The target was an alpha/beta hydrolase family protein from Pseudomonadota, and the sequence used may be just one domain of it.

Target sequence: MSKQILFVQGGGEGVHDAWDDRLVRSLERELGREYTILYPRMPDEADPRYSSWKAALLDEFDDLDDGTILIGHSLGGAILIHVLVEQRPKRMLGAISLIAAPFFGGGGWQSDEIEPLTVTAQRLPADVPVHLYHGTADDIVPIEHLQLYAKAIPQATIHVLANRDHQLNNGLSDVARDIRDVF

Starting design, a 67-residue minibinder: SREEYKRRFRELAEEARRNGRTPEEKRRFLEAMEALAEEFFERFGPTMDAFVFFIAIKIYRERLEEQ

Structure prediction before any mutation:
Amino acid sequence: MSKQILFVQGGGEGVHDAWDDRLVRSLERELGREYTILYPRMPDEADPRYSSWKAALLDEFDDLDDGTILIGHSLGGAILIHVLVEQRPKRMLGAISLIAAPFFGGGGWQSDEIEPLTVTAQRLPADVPVHLYHGTADDIVPIEHLQLYAKAIPQATIHVLANRDHQLNNGLSDVARDIRDVF
Amino acid sequence: SREEYKRRFRELAEEARRNGRTPEEKRRFLEAMEALAEEFFERFGPTMDAFVFFIAIKIYRERLEEQ
Repeated sequence: MSKQILFVQGGGEGVHDAWDDRLVRSLERELGREYTILYPRMPDEADPRYSSWKAALLDEFDDLDDGTILIGHSLGGAILIHVLVEQRPKRMLGAISLIAAPFFGGGGWQSDEIEPLTVTAQRLPADVPVHLYHGTADDIVPIEHLQLYAKAIPQATIHVLANRDHQLNNGLSDVARDIRDVF
Repeated sequence: SREEYKRRFRELAEEARRNGRTPEEKRRFLEAMEALAEEFFERFGPTMDAFVFFIAIKIYRERLEEQ
């Protein structure tokens, strides 16, 4: 029985089929057939709305296997974590991994749709591992956002990846290693 | 308004995909998108929409550089 991963794309025109597809393919190459990666298309990636992406994610959550690993890149990571603190899926989760996620809250970014994370971050399941990855060369989401997440999610394990950009230089080998060895 | 900028950026990005044929035309569209995104950022700060604009710009620039 293959282990299941749900990968949530970032926001922006062309992200699903061009940019983040490279990340999903990197993860597939590293993990092989023992893992199945679900990579749903998020609604209107060029103009993402929290309510629409939340609804899409909740639909995905209904069909997850127990032990599924949730991975969110960039905006997808930020929306994923906010949805999880608002509405826990019925299935048992294997782990949560955020890659280069912007922090919506004090000291970070702003949204008229997303409540600041500090109010709701403590609602995450205490027994589910959380791993945060961020490249030191990320010129889109400053690495300081990682520190904001560390404060909001005290159970999280922090991974600072030297000389990696917002896409982690299109390689998820570090994430894959952790999935095999630590998750 | 914030919604007005989003409409303007979306229309510009669509036009860039349809009408940006030559390298010079693509560069002009890139510059226009950058100017609009920078104006939005100066007015509204680090928001989800500004981030999405910057991602779209980086993708368009990458395509230009691959020619």

The site on the target was made mostly of loops. It combined hydrophobic side chains, including Trp19, Leu75, Phe104, Trp109 and Ile140, with acidic ones such as Glu13, Asp44, Asp47, Asp112 and Asp139. The binder faced it with its first and third helices and the loop before the third. All structures and outcomes here, including any suggestion of binding, were computed predictions rather than laboratory measurements.

## Mutant 1: P46W and I55T

The mutant combining P46W and I55T ranked lower than the parent sequence, the best design so far, which was therefore kept. In the binder's loop, Trp46 did what proline had done, resting against the target's Trp109 and making a backbone hydrogen bond with Gln110, so its larger ring found no new partner. On helix 3, Thr55 lay against the target's Trp19 instead of Ile140. Losing either proline's rigidity or isoleucine's packing could have been responsible.

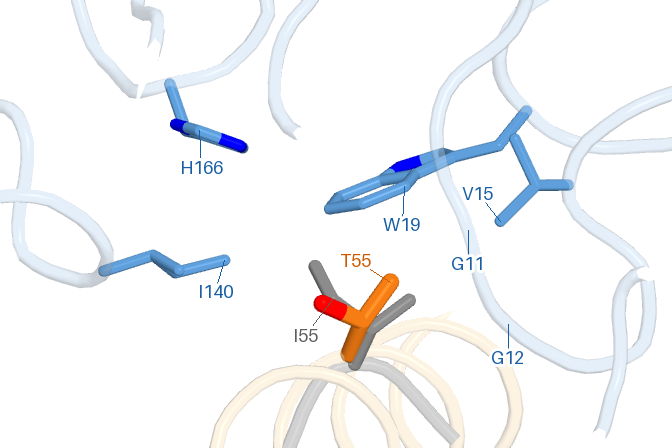
I55T near the target's Trp19 and Ile140, with the old side chain in gray, the new one in orange and target residues in blue. These views use one predicted model apiece and draw its polar contacts as dashes; only those that persist from model to model count as bonds in the text.

## Mutant 2: K6Y, I59V and E62D

Together, K6Y, I59V and E62D ranked lower and were dropped. On helix 1, Tyr6 replaced a salt bridge to the target's Asp47 with packing and hydrogen bonds around Asp47 and Ala46. On helix 3, Val59 still touched the target's Trp19 but no longer Val15. The shorter Asp62 leaned on Trp19, giving up glutamate's hydrogen bond to it and the salt bridge with the target's Arg22. The lost charge pairs were a plausible cost.

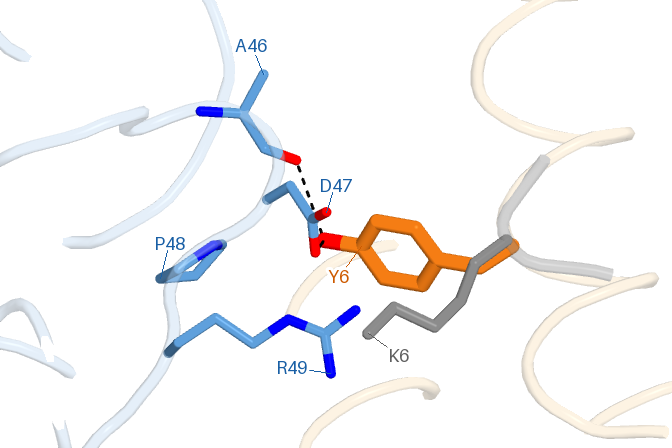
K6Y beside the target's Ala46, Asp47, Pro48 and Arg49.

## Mutant 3: I55V, K58Q and E66R

With I55V, K58Q and E66R, all on helix 3, the ranking stayed about level, and the parent sequence remained. Val55 touched the target's Trp19 in place of Ile140. Gln58 kept lysine's packing against both but lost the salt bridge to Asp139. Glu66 had only grazed the target's Arg22, and Arg66 put a like charge near it. These seemingly unfavorable swaps either mattered little or were offset.

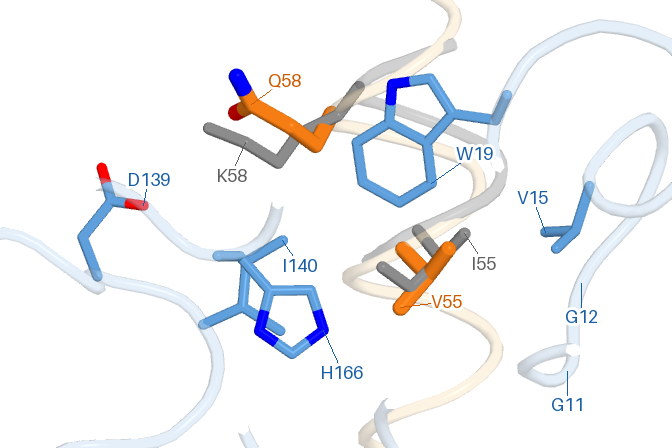
I55V and K58Q with the target's Trp19, Asp139 and Ile140.

## Mutant 4: A13V and R17K

A13V and R17K, both on helix 1, gave a mutant that ranked higher and became the parent sequence. The binder's Ala13 had made no steady contact, whereas the larger valine reached the target's Glu13. Lys17 kept the salt bridge that arginine had made with that same glutamate. Packing against an acidic side chain while pairing with its charge may have secured this part of the site, though neither change was tried alone.

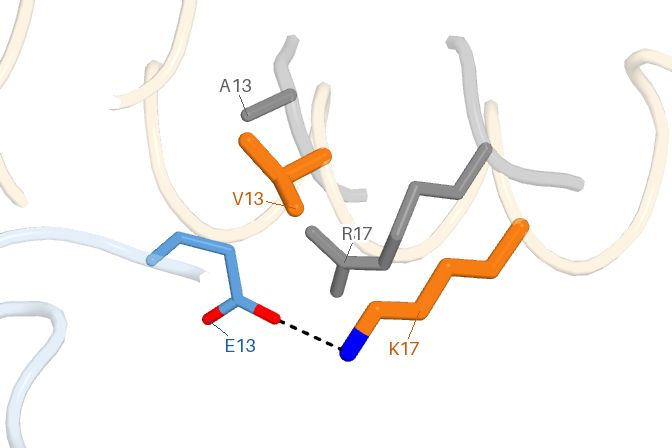
A13V and R17K around the target's Glu13.

## Mutant 5: M48R and I59L

The pair M48R and I59L ranked far lower and was discarded. Near the start of helix 3, Met48 had nestled against the target's Leu75 and Phe104. Arginine kept those contacts and added salt bridges to Asp47 and Glu113, but it also brought a positive charge close to the target's Arg49. Repulsion and the cost of taking a charge out of water may have outweighed the new pairs. Leu59, meanwhile, lost isoleucine's contact with the target's Val15.

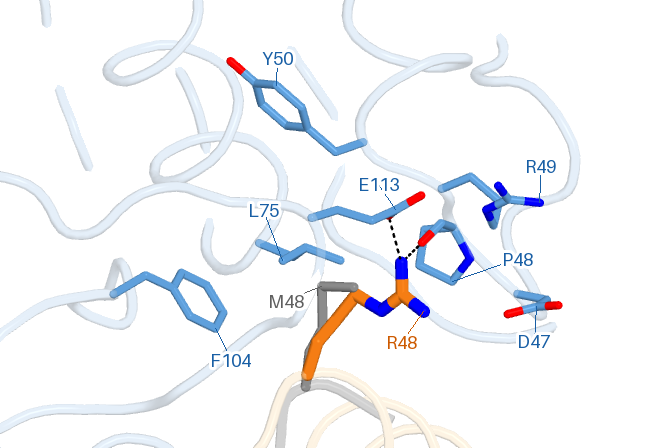
M48R among the target's Asp47, Arg49, Leu75, Phe104 and Glu113.

## Mutant 6: M48L and V52L

Introducing M48L and V52L lowered the ranking, so neither was kept. Leu48 retained methionine's contacts with the target's Leu75, Phe104 and Gln110, and Leu52 sat on the target's Pro48 as valine had. The losses appeared on helix 1, where Glu3, Arg10 and Val13 parted from the target's Arg49, Asp44 and Glu13, respectively. The leucines may have fitted awkwardly and shifted the binder, but their own contacts did not explain the result.

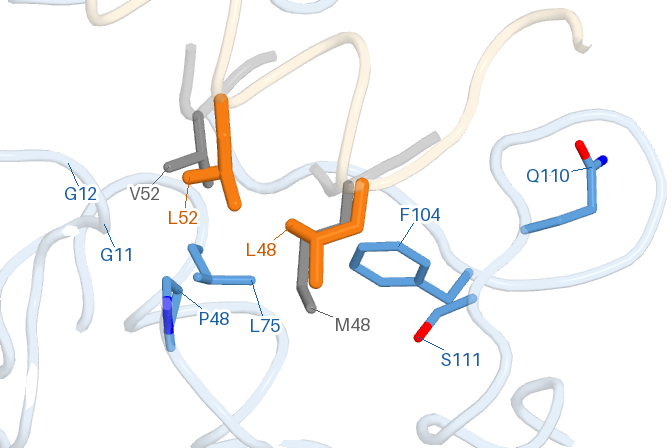
M48L and V52L near the target's Pro48, Leu75 and Phe104.

## Mutant 7: R10K and K58N

A mutant carrying R10K and K58N also ranked below the parent sequence, which stayed in place. On helix 1, Arg10 had bridged the target's Asp44 and Asp47, while lysine held neither steadily. Asn58 still touched the target's Trp19 but lost both Ile140 and the salt bridge to Asp139. Glutamine had kept the Ile140 contact in mutant 3, hinting that length mattered more than charge at position 58.

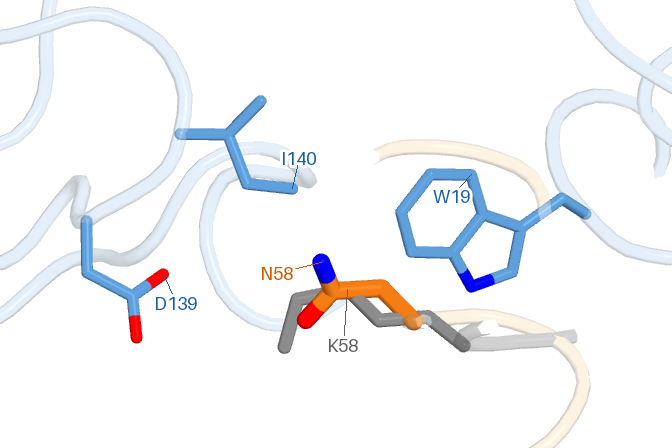
K58N facing the target's Trp19, Asp139 and Ile140.

## Mutant 8: E3N and E62Q

Making E3N and E62Q sent the ranking lower, and both were set aside. Each replaced an acid with a neutral amide. Near the start of helix 1, Asn3 lost the salt bridge to the target's Arg49. Gln62 kept the hydrogen bond to the target's Trp19 but stopped packing against it. Since both positions lay near target arginines, negative charge may have been useful at either.

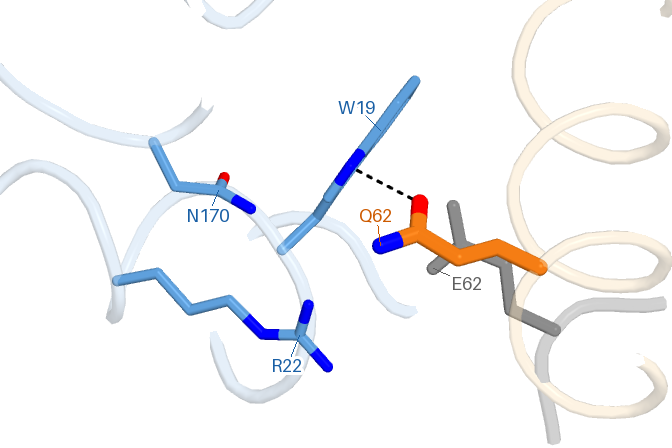
E62Q next to the target's Trp19 and Arg22.

## Mutant 9: R2K and R10K

R2K with R10K ranked about the same as the parent sequence and did not replace it. Lys2, at the tip of helix 1, preserved arginine's salt bridge to the target's Asp112. Lys10 again failed to hold the target's Asp44 and Asp47, this time without an evident penalty. That pointed to K58N as the likelier cause of the drop in mutant 7.

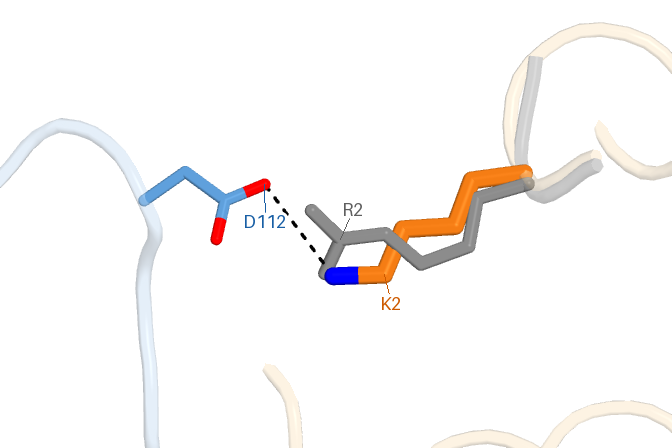
R2K beside the target's Asp112.

## Mutant 10: K6E and F51V

The changes K6E and F51V ranked far lower and went no further. The binder could not be placed reliably, leaving only the old contacts as clues. Lys6 had paired with the target's Asp47, which a glutamate would be expected to repel. On helix 3, Phe51 had rested on the target's Trp109, and valine may have been too short to fill that space.

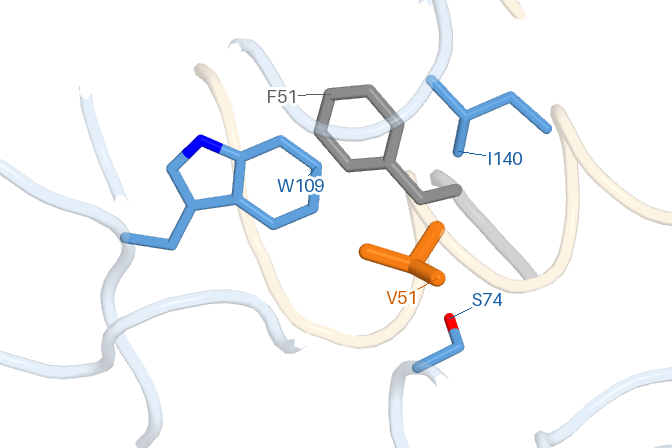
F51V with the target's Ser74, Trp109 and Ile140.

## Mutant 11: K17R, T47S and E62P

Combining K17R, T47S and E62P left the mutant ranked far below the parent sequence, so it was abandoned. Arg17 still paired with the target's Glu13, and the binder's loop residue 47 remained marginal to the interface. Pro62 lost the hydrogen bond to the target's Trp19 and only brushed it. Proline lacks the backbone NH that a helix relies on, so distortion of helix 3 was the likeliest explanation, consistent with contacts also fading at positions 2, 13 and 55.

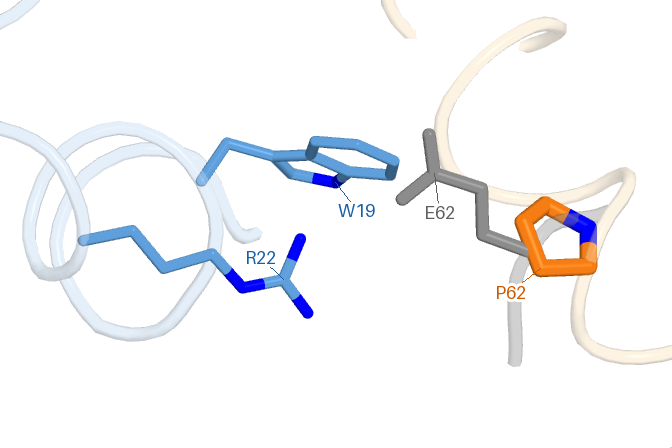
E62P opposite the target's Trp19 and Arg22.

## Mutant 12: F51L and I59V

F51L and I59V ranked higher, and both were carried forward. Phe51 had touched the target's Trp109 in the parent sequence, while leucine reached Leu75 as well, perhaps because its branched tip suited that hydrophobic corner better than a flat ring. Val59 kept the target's Trp19 but lost Gly14 and Val15, and the binder's hydrogen bonds to Gln110 and Trp19 disappeared. F51L thus seemed the likelier contributor, although it was not isolated.

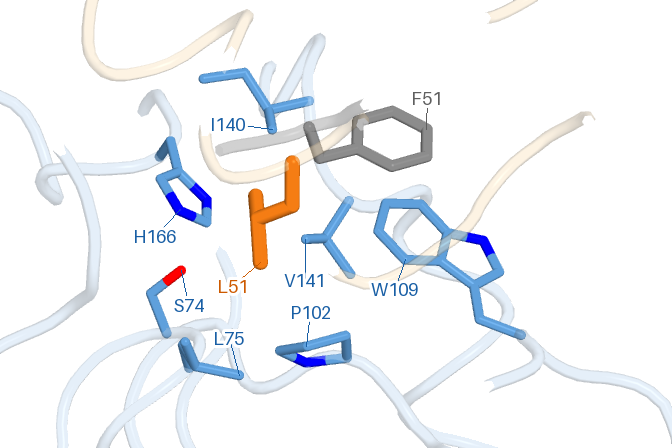
F51L amid the target's Leu75, Pro102, Trp109 and Ile140.

## Mutant 13: K6I, P46I and M48Y

The mutant with K6I, P46I and M48Y ranked far lower and was not retained. No dependable binding arrangement emerged. Isoleucine could not reproduce Lys6's salt bridge to the target's Asp47, the loop lost the proline that had rested on Trp109, and a rigid tyrosine may not have fitted where flexible Met48 met the target's Leu75 and Phe104. Any of these could have contributed.

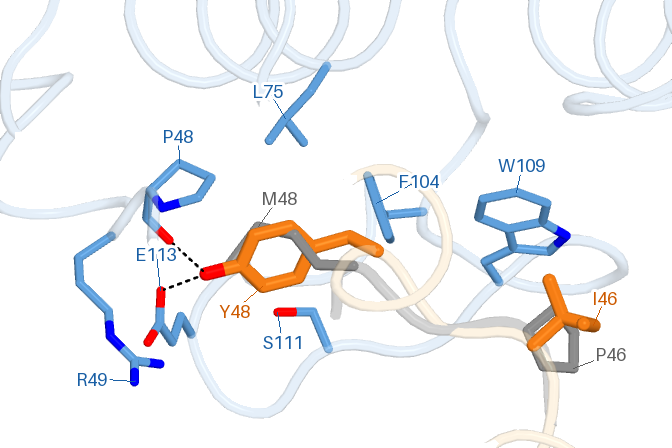
M48Y and P46I near the target's Leu75, Phe104 and Trp109.

## Mutant 14: V52A, F54I and I55S

V52A, F54I and I55S ranked higher, yielding a new parent sequence. Ala52 kept its contact with the target's Pro48 despite being smaller. Ile54 took over the packing against Ile140 from position 55, where Phe54 had made no steady contact. Ser55 touched the target's Trp19 and hydrogen-bonded to the backbone of Gly11. The smaller side chains may have let helix 3 settle closer, since Met48 also gained the target's Arg49 and Ile114, and Leu51 gained Pro102.

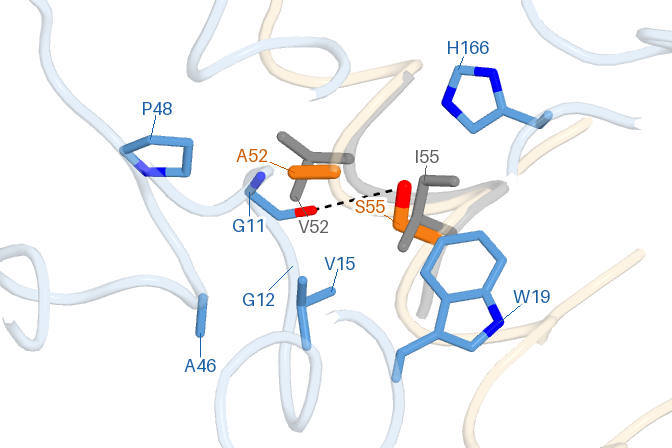
I55S and V52A near the target's Gly11, Trp19 and Pro48.

## Mutant 15: R10L, L51D and A52G

With R10L, L51D and A52G, the mutant ranked far lower and the parent sequence stood. Its position on the target was too uncertain to read contacts from. Aspartate would have put a charge where Leu51 had met the target's Leu75, Pro102 and Trp109, which is usually costly. Glycine also tends to weaken helices, and Leu10 could not form arginine's salt bridge to the target's Asp44.

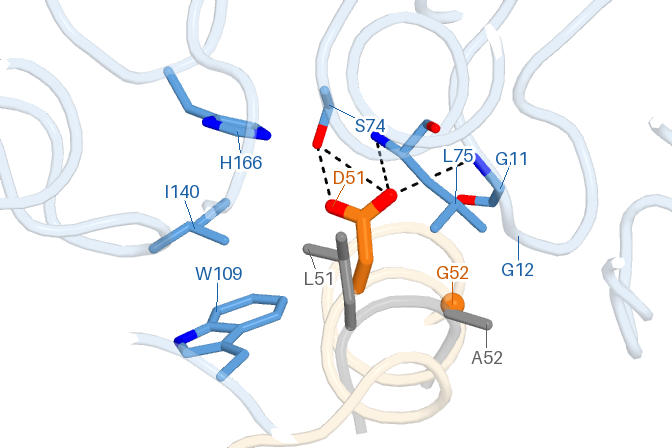
L51D and A52G by the target's Gly11, Leu75 and Trp109.

## What the target wanted

The best design was mutant 14, which carried A13V, R17K, F51L, V52A, F54I, I55S and I59V. It ranked far higher than the start, and its interface was predicted with confidence.

Final sequence: SREEYKRRFRELVEEAKRNGRTPEEKRRFLEAMEALAEEFFERFGPTMDALAFISAIKVYRERLEEQ

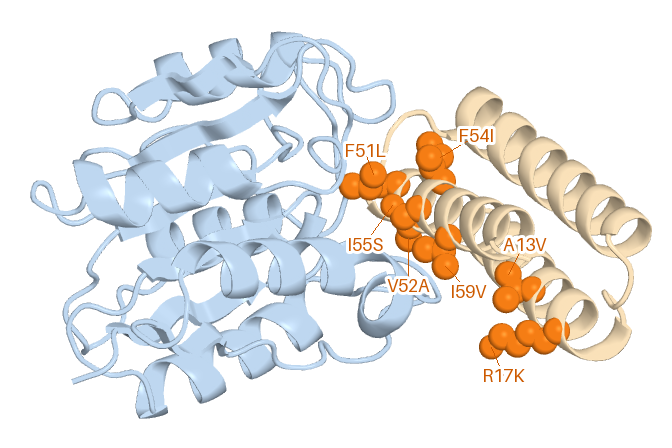
The final complex, with the target in pale blue, the binder in pale orange and side chains that differ from the start as orange spheres.

The predictions favored a hydrophobic core on the binder, with Pro46 against the target's Trp109, Met48 against Leu75 and Phe104, Leu51 between Leu75, Pro102 and Trp109, and Ile54 against Ile140. Small residues suited positions 52 and 55, with Ser55 bonding to the target's backbone. Around the target's Trp19, they favored a long side chain at binder position 58, a branched hydrophobic one at 59 and glutamate at 62, which also paired with Arg22.

On helix 1, they favored positive charges at 2, 6 and 17, facing the target's Asp112, Asp47 and Glu13, with Val13 adding packing. The salt bridges from binder positions 10 and 58 appeared more dispensable. Because changes always came in groups, these preferences remained inferences, as did the things to avoid: charge at 48 or 51, an aromatic ring at 48, losing the lysine at 6, and proline or glycine within helix 3.